The starting design is a 72-residue minibinder that rests two helices and nearby loops against its target, a bacterial phosphotyrosine protein phosphatase I domain-containing protein.

Target sequence: MSETVRVLFLCSGNACRSQMAEAFLRHLGGARFEVYSAGSEPTGIHPLTYAVMAESGLDLAGHSSKSLSLFASERFDYIITVCDRARDRCPTFPGDSERIHWRFDDPAETVEGQLPHDRFRRVRDELRERIRLWVAAQQGLARRQAARSV

Starting binder: NLTKKEKGELYLEHFKKKVINMDDPTKEDLIEAAKKYNDDEDIIKEFIEAVKDTKDLEEIINKYYDVVEKNQ

Backbone model:
Amino acid sequence: MSETVRVLFLCSGNACRSQMAEAFLRHLGGARFEVYSAGSEPTGIHPLTYAVMAESGLDLAGHSSKSLSLFASERFDYIITVCDRARDRCPTFPGDSERIHWRFDDPAETVEGQLPHDRFRRVRDELRERIRLWVAAQQGLARRQAARSV
Amino acid sequence: NLTKKEKGELYLEHFKKKVINMDDPTKEDLIEAAKKYNDDEDIIKEFIEAVKDTKDLEEIINKYYDVVEKNQ
């Protein structure tokens, strides 16, 4: 019998935010979590996603940008959308998964006066913090000590 | 009628469920979640005092967990 918690992160392209979230939850949450990400319109992982996650010590070499259709028959405990478009386009999955929505800015969207690396770092840091809090709520004090050893 | 331990488990379960569903939580959101689902006024008073100068949200979450478990 599986004791793991299965989590799917969704965004449109599966290029930035959902990749960051997948990596952070896998790392901070440890083996209790089986973590996946997908997109409604996959576009490949953004080069800056690799770069800013490497700055945090996380290697995405095993990650891929992939369609949520690959998961259409799978059960998840949590389905977490990280942008409004993904929430609006999220299909029905088998079982009674908990649906959670977190809105994050698209780091690939150009913003006047902001350098691309800075936008990616800001969204990365926001996602790390959100995941850190989410794990703390799930795991309690003992797991918090384990998560900090990252 | 629930035992003190069983009540503690429900307090933590409801708190966890509320917190994991928050979008961009604040300290005030965490305190309100604890108060809404915990009818033990002594636990709530102890929690509020424990976090009155605490700003780090992970620390606030862990202190609630600790206070409830201490009182089981």

All structures and binding effects here are computed predictions, not measurements.

Binder helix 1 lies against target Tyr78, Trp134, Ala137 and Gln138, and the following loop meets target Trp102 and Arg130. Helix 4 covers target Arg132, Leu133, Ala136 and Gly140. Every mutation is made in the binder, and each variant is compared with its parent, the best design so far.

Problem: Asn21, in helix 1, hydrogen-bonds to target Glu98. Is predicted binding preserved, improved or reduced following Asn21Arg?

Solution: Improved, and the mutation is kept. Arg21 forms a salt bridge with target Glu98 and a hydrogen bond to the target's Arg99 backbone. A long, positive side chain probably suits this acidic spot.

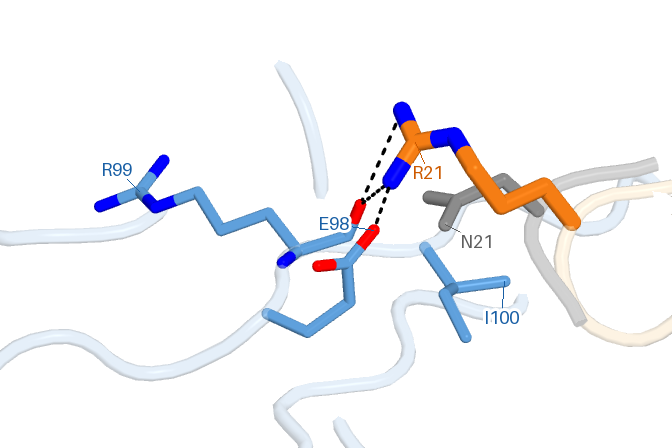
Asn21Arg near target Glu98, Arg99 and Ile100, with the old side chain gray, the new one orange and target residues blue. Dashes in these pictures mark polar contacts in a single prediction; the text counts only contacts that most of the models share.

Problem: Ile20, in helix 1, nestles against target Tyr78, Trp134 and Gln138. True or false: Ile20Phe is predicted to favor binding.

Solution: False; it is predicted to disfavor binding strongly. No reliable pose emerges, perhaps because the ring cannot fit where isoleucine does.

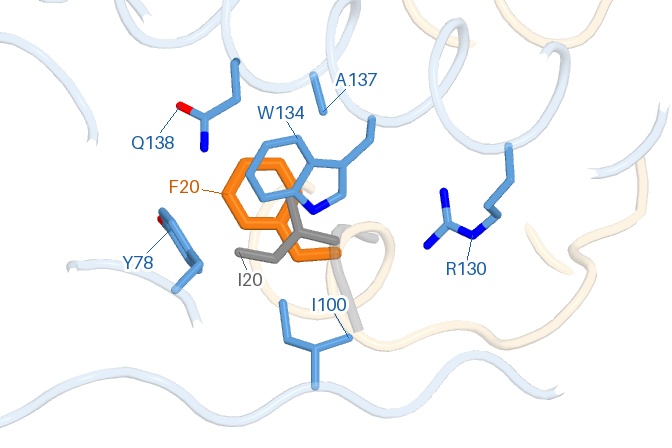
Ile20Phe among target Tyr78, Trp134 and Gln138.

Problem: Arg21 pairs with target Glu98 at the end of helix 1. Is the binder expected to be worse after Arg21Pro?

Solution: Yes, far worse. Pro21 only grazes target Glu98 and Ile100. Losing the salt bridge and hydrogen bond probably matters, and proline may also distort the helix.

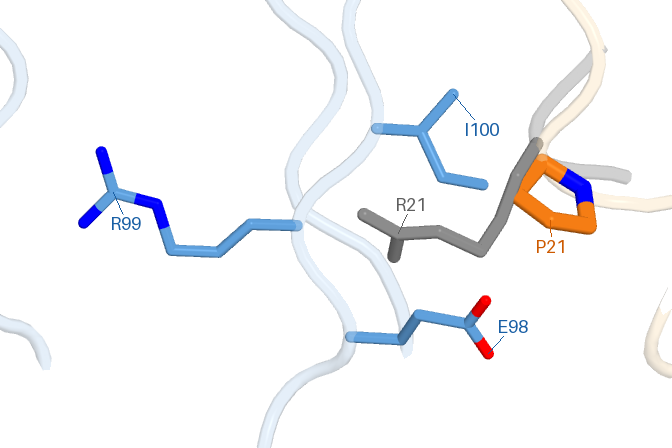
Arg21Pro beside target Glu98, Arg99 and Ile100.

Problem: Asp66, in helix 4, has no consistent target contact. What is your best estimate: does Asp66Gly strengthen, weaken or preserve binding?

Solution: It greatly weakens predicted binding, and the binder cannot be placed with confidence. The parent's contacts do not explain this, though flexible glycine may destabilize the helix.

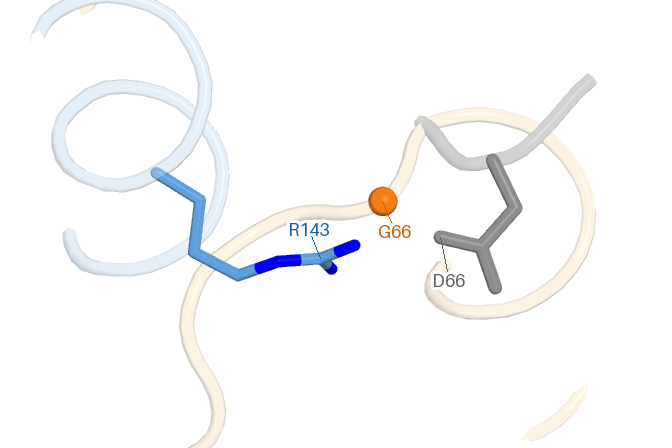
Asp66Gly, overlaid on the parent's pose, with target Arg143.

Problem: Lys16, in helix 1, lies against target Ala137, Gln138 and Leu141. Is modelled binding preserved, improved or reduced following Lys16Tyr?

Solution: Improved, making this variant the parent. Tyr16 covers target Ala137, Gly140 and Leu141, while binder Glu13 gains a salt bridge with target Arg148. A ring plausibly suits this largely nonpolar patch better than lysine.

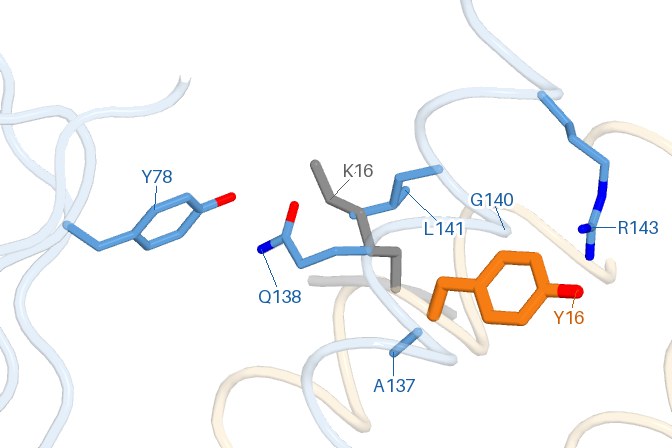
Lys16Tyr with target Ala137, Gly140 and Leu141.

Problem: Loop residue Asp24 forms a salt bridge with target Arg130. True or false: relative to the parent, Asp24Lys is expected to favor binding.

Solution: True, and it is carried forward. Lys24 gives up the bridge and sits near the like charge of target Arg103, and some packing elsewhere is lost, so the contacts do not explain the gain.

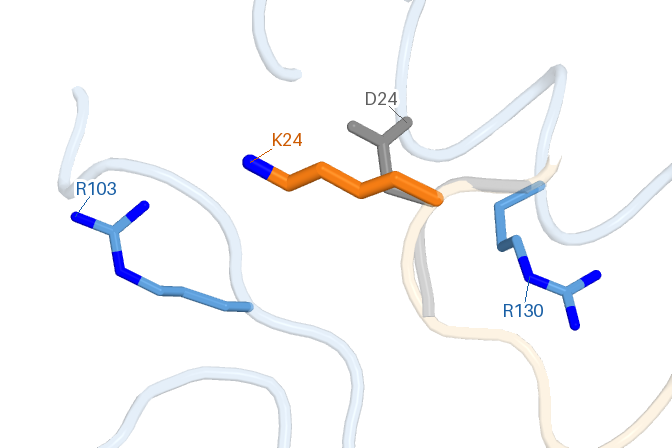
Asp24Lys with target Arg103 and Arg130.

Problem: Leu12, in helix 1, leans on target Arg144. Is predicted binding worse after Leu12Met?

Solution: Yes, it is worse. Met12 merely brushes target Leu141, Arg144 and Arg148. Binder Tyr16 shifts toward target Tyr78, and binder Glu13 loses its salt bridge. Leucine's branched shape may help seat this helix.

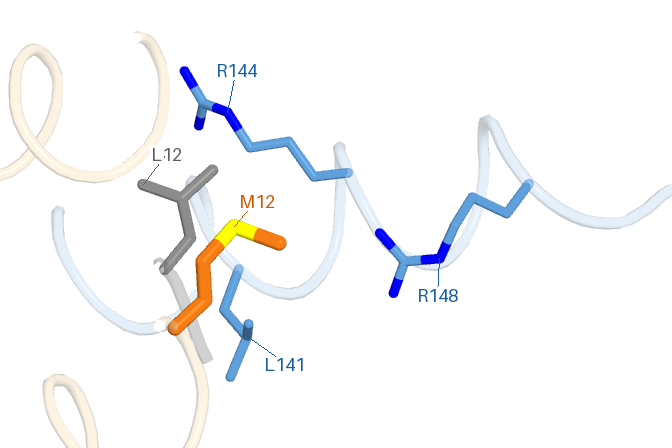
Leu12Met near target Leu141, Arg144 and Arg148.

Problem: The parent retains Leu12 against target Arg144. Would you estimate that Leu12Gln strengthens, weakens or preserves binding?

Solution: It weakens computed binding sharply. Gln12 hydrogen-bonds to target Arg144, but binder Tyr16 again shifts and Glu13 loses its bridge. The new bond apparently cannot replace leucine's fit.

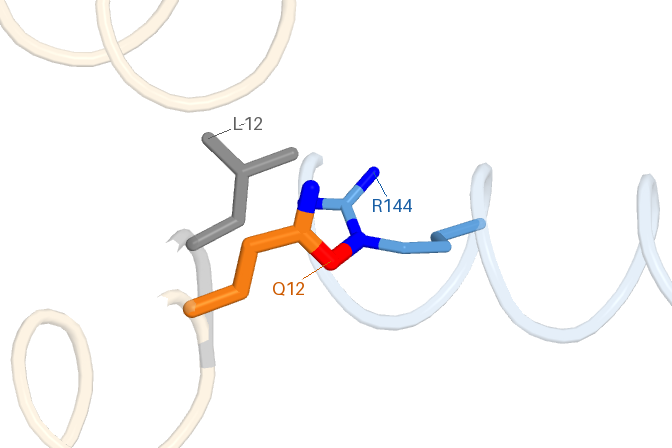
Leu12Gln beside target Arg144.

Problem: Glu9, in helix 1, scarcely reaches target Arg144 and Arg148. Is predicted binding preserved, improved or reduced following Glu9Asp?

Solution: Preserved, and the parent stays. Asp9 forms a salt bridge with target Arg144, but a charge pair at the interface rim may add little in competition with water.

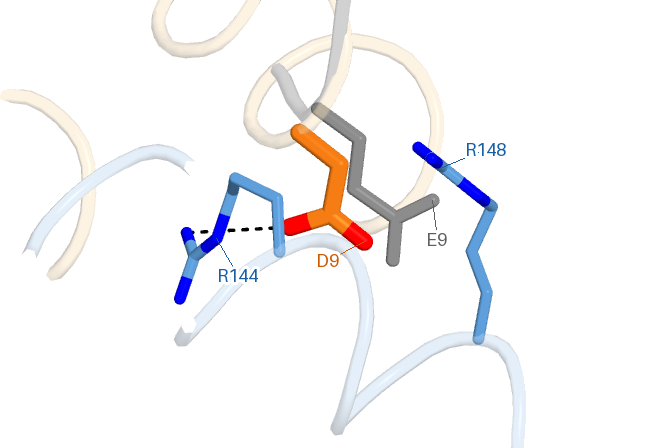
Glu9Asp with target Arg144 and Arg148.

Problem: In helix 1, Leu10 grazes target Arg148, and Tyr16 covers target Ala137, Gly140 and Leu141. True or false: Leu10Glu+Tyr16Phe is predicted to favor binding.

Solution: True, and both mutations join the parent. Phe16 covers the same patch, Glu10 makes no lasting contact, and binder Val19 and Pro25 gain packing against target Leu133. The hydroxyl seems dispensable and extra negative charge may suit this arginine-rich region, but neither mutation can be credited alone.

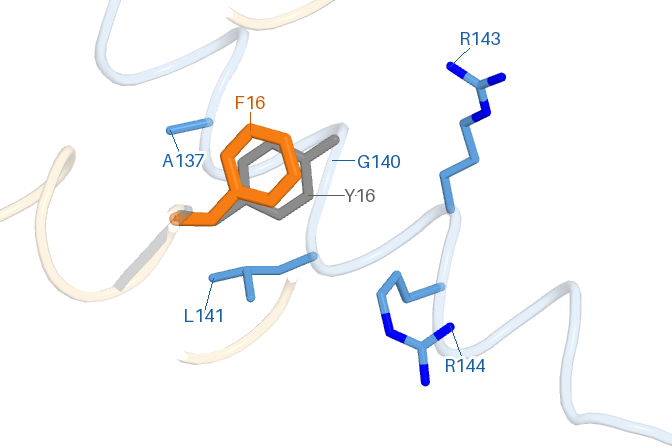
Tyr16Phe with target Ala137, Gly140 and Leu141.

Problem: Glu58, in helix 4, rests against target Arg132 and Ala136 and pairs with the arginine's charge. Is the binder expected to be worse after Glu58Phe?

Solution: Yes, much worse. Phe58 touches the same residues but forms no salt bridge, suggesting that packing alone is insufficient here.

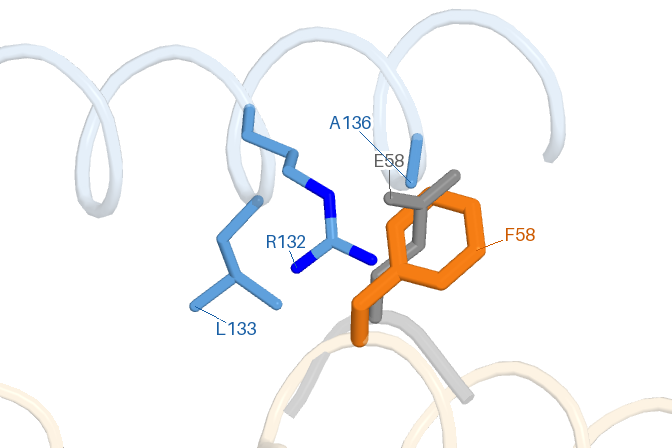
Glu58Phe beside target Arg132, Leu133 and Ala136.

Problem: Glu13, in helix 1, now only skims target Leu141 and Arg144. By your estimate, does Glu13Leu strengthen, weaken or preserve binding?

Solution: It weakens binding, by this prediction. Leu13 has no persistent contact, and binder Phe16 slips from target Gly140 toward Gln138. Glutamate may help by attracting nearby target arginines from a distance.

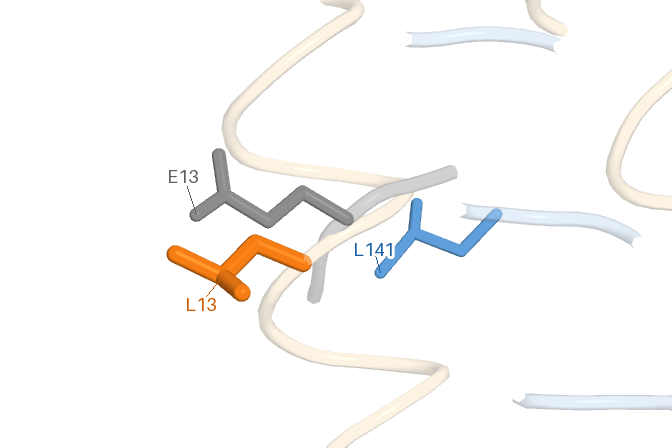
Glu13Leu with target Leu141.

Problem: Glu13 remains at the edge of target Leu141 and Arg144. Is computed binding preserved, improved or reduced following Glu13Lys?

Solution: Greatly reduced. Lys13 finds no steady partner, and neighboring contacts shift as they do with leucine. The larger penalty is consistent with repulsion from the target's arginines.

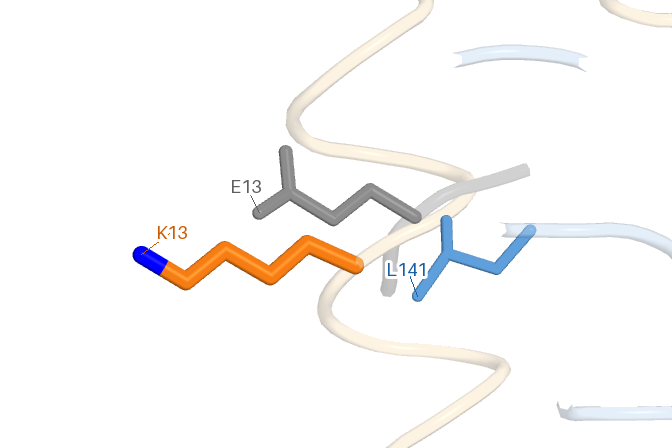
Glu13Lys with target Leu141.

Problem: Asp56, in the loop before helix 4, bridges to target Arg132 but lies near the like-charged target Glu129. True or false: Asp56Ala is expected to favor binding.

Solution: False; predicted binding is far worse, with no dependable pose. The salt bridge probably outweighs any repulsion, and aspartate may also cap the helix.

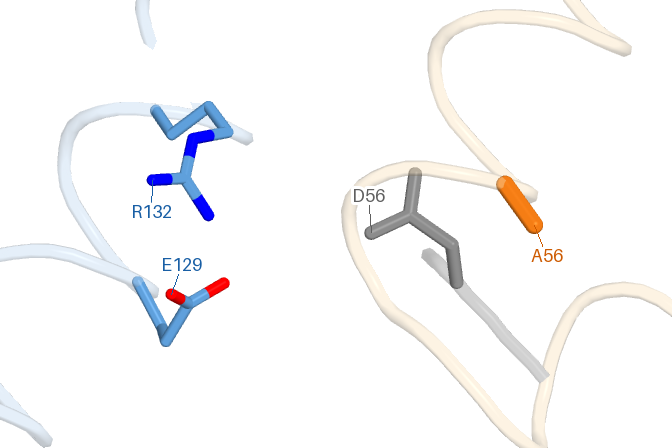
Asp56Ala near target Glu129 and Arg132.

Problem: Loop residue Asp23 touches target Trp102 and engages both the backbone and the charge of target Arg103. Is modelled binding worse after Asp23Trp?

Solution: Yes, it is worse. Trp23 lies against both residues, but its bulk apparently cannot repay the lost hydrogen bond and salt bridge.

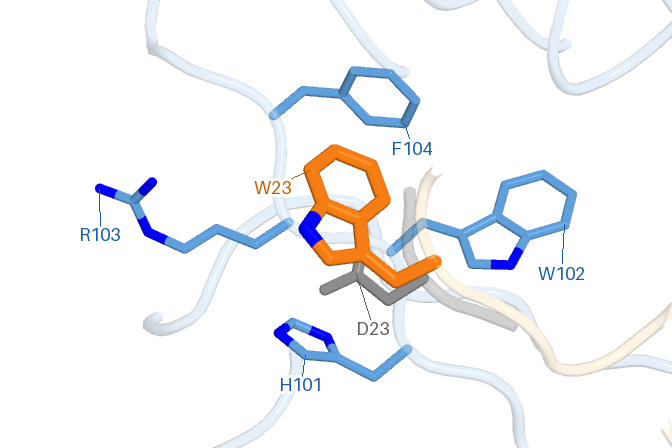
Asp23Trp beside target Trp102 and Arg103.

Problem: Ile20 in helix 1 sits against target Tyr78 and Trp134, and Tyr65 in helix 4 against target Gly140 and Arg143. Would you expect Ile20Phe+Tyr65Trp to strengthen, weaken or preserve binding?

Solution: It severely weakens predicted binding, leaving no trustworthy pose. Ile20Phe alone does likewise in an earlier parent and may be responsible, so the effect of Tyr65Trp is unknown.

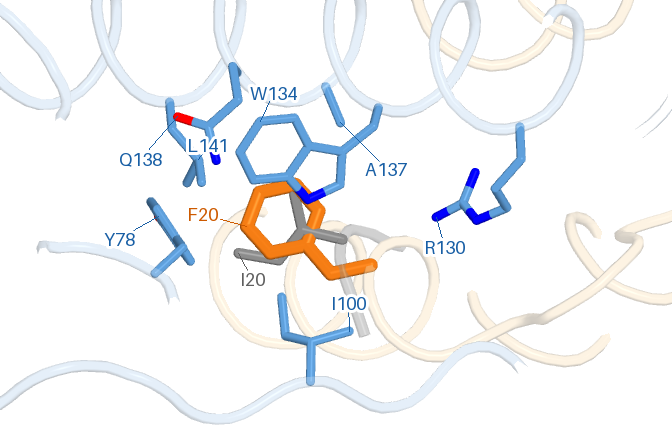
Ile20Phe among target Tyr78, Trp134 and Leu141.

Problem: Glu58, in helix 4, bridges to target Arg132 and also contacts target Ala136. Is predicted binding preserved, improved or reduced following Glu58Asp?

Solution: Greatly reduced. Asp58 keeps the bridge but no longer reaches target Ala136, and helix 1 contacts shift. Together with Glu58Phe, this suggests that both length and charge matter.

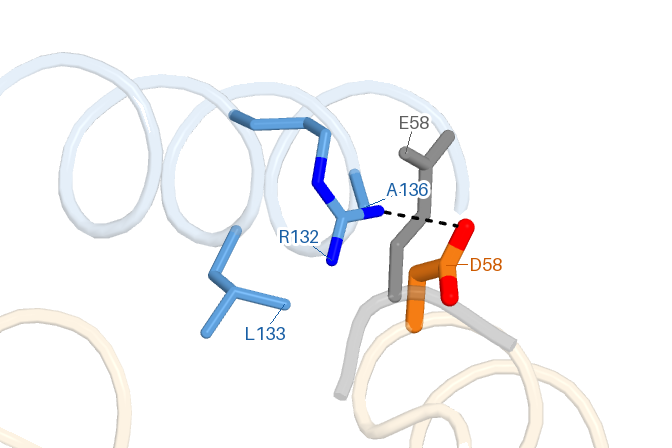
Glu58Asp beside target Arg132, Leu133 and Ala136.

The best design overall carries Leu10Glu+Lys16Phe+Asn21Arg+Asp24Lys. It has a confidently modelled interface and is predicted to bind far better than the start.

Final binder: NLTKKEKGEEYLEHFFKKVIRMDKPTKEDLIEAAKKYNDDEDIIKEFIEAVKDTKDLEEIINKYYDVVEKNQ

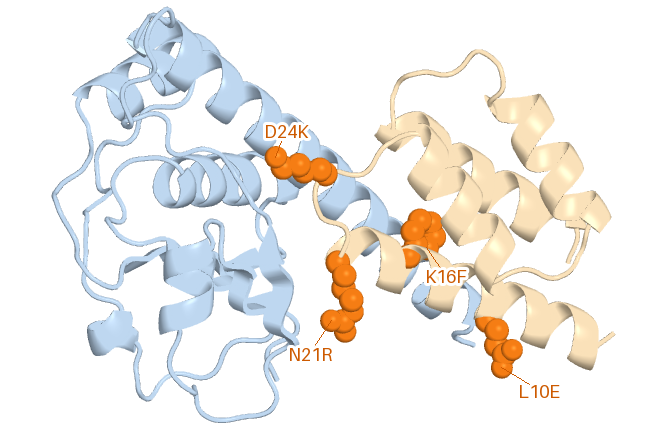
The final complex, with the target pale blue, the binder pale orange and side chains that differ from the start as orange spheres.

Against this target, the predictions favor a closely fitted nonpolar center: an aromatic ring at binder position 16 over target Ala137, Gly140 and Leu141, and isoleucine at 20 against target Tyr78 and Trp134. Binder Val19, Pro25, Leu57 and Ile61 surround target Leu133, and leucine is preferred at 12.

Around that center, they favor binder Arg21 for target Glu98, Asp23 for target Arg103, and Asp56 and Glu58 for target Arg132. Binder Glu13 and Asp66 are best retained, the latter pairing with target Arg143 in the final model. Lysine is preferred to aspartate at 24, for unclear reasons.

The predictions disfavor bulky rings at binder positions 20, 23 and 58, a shorter acid at 58, positive charge at 13, alanine at 56, proline at 21 and glycine at 66.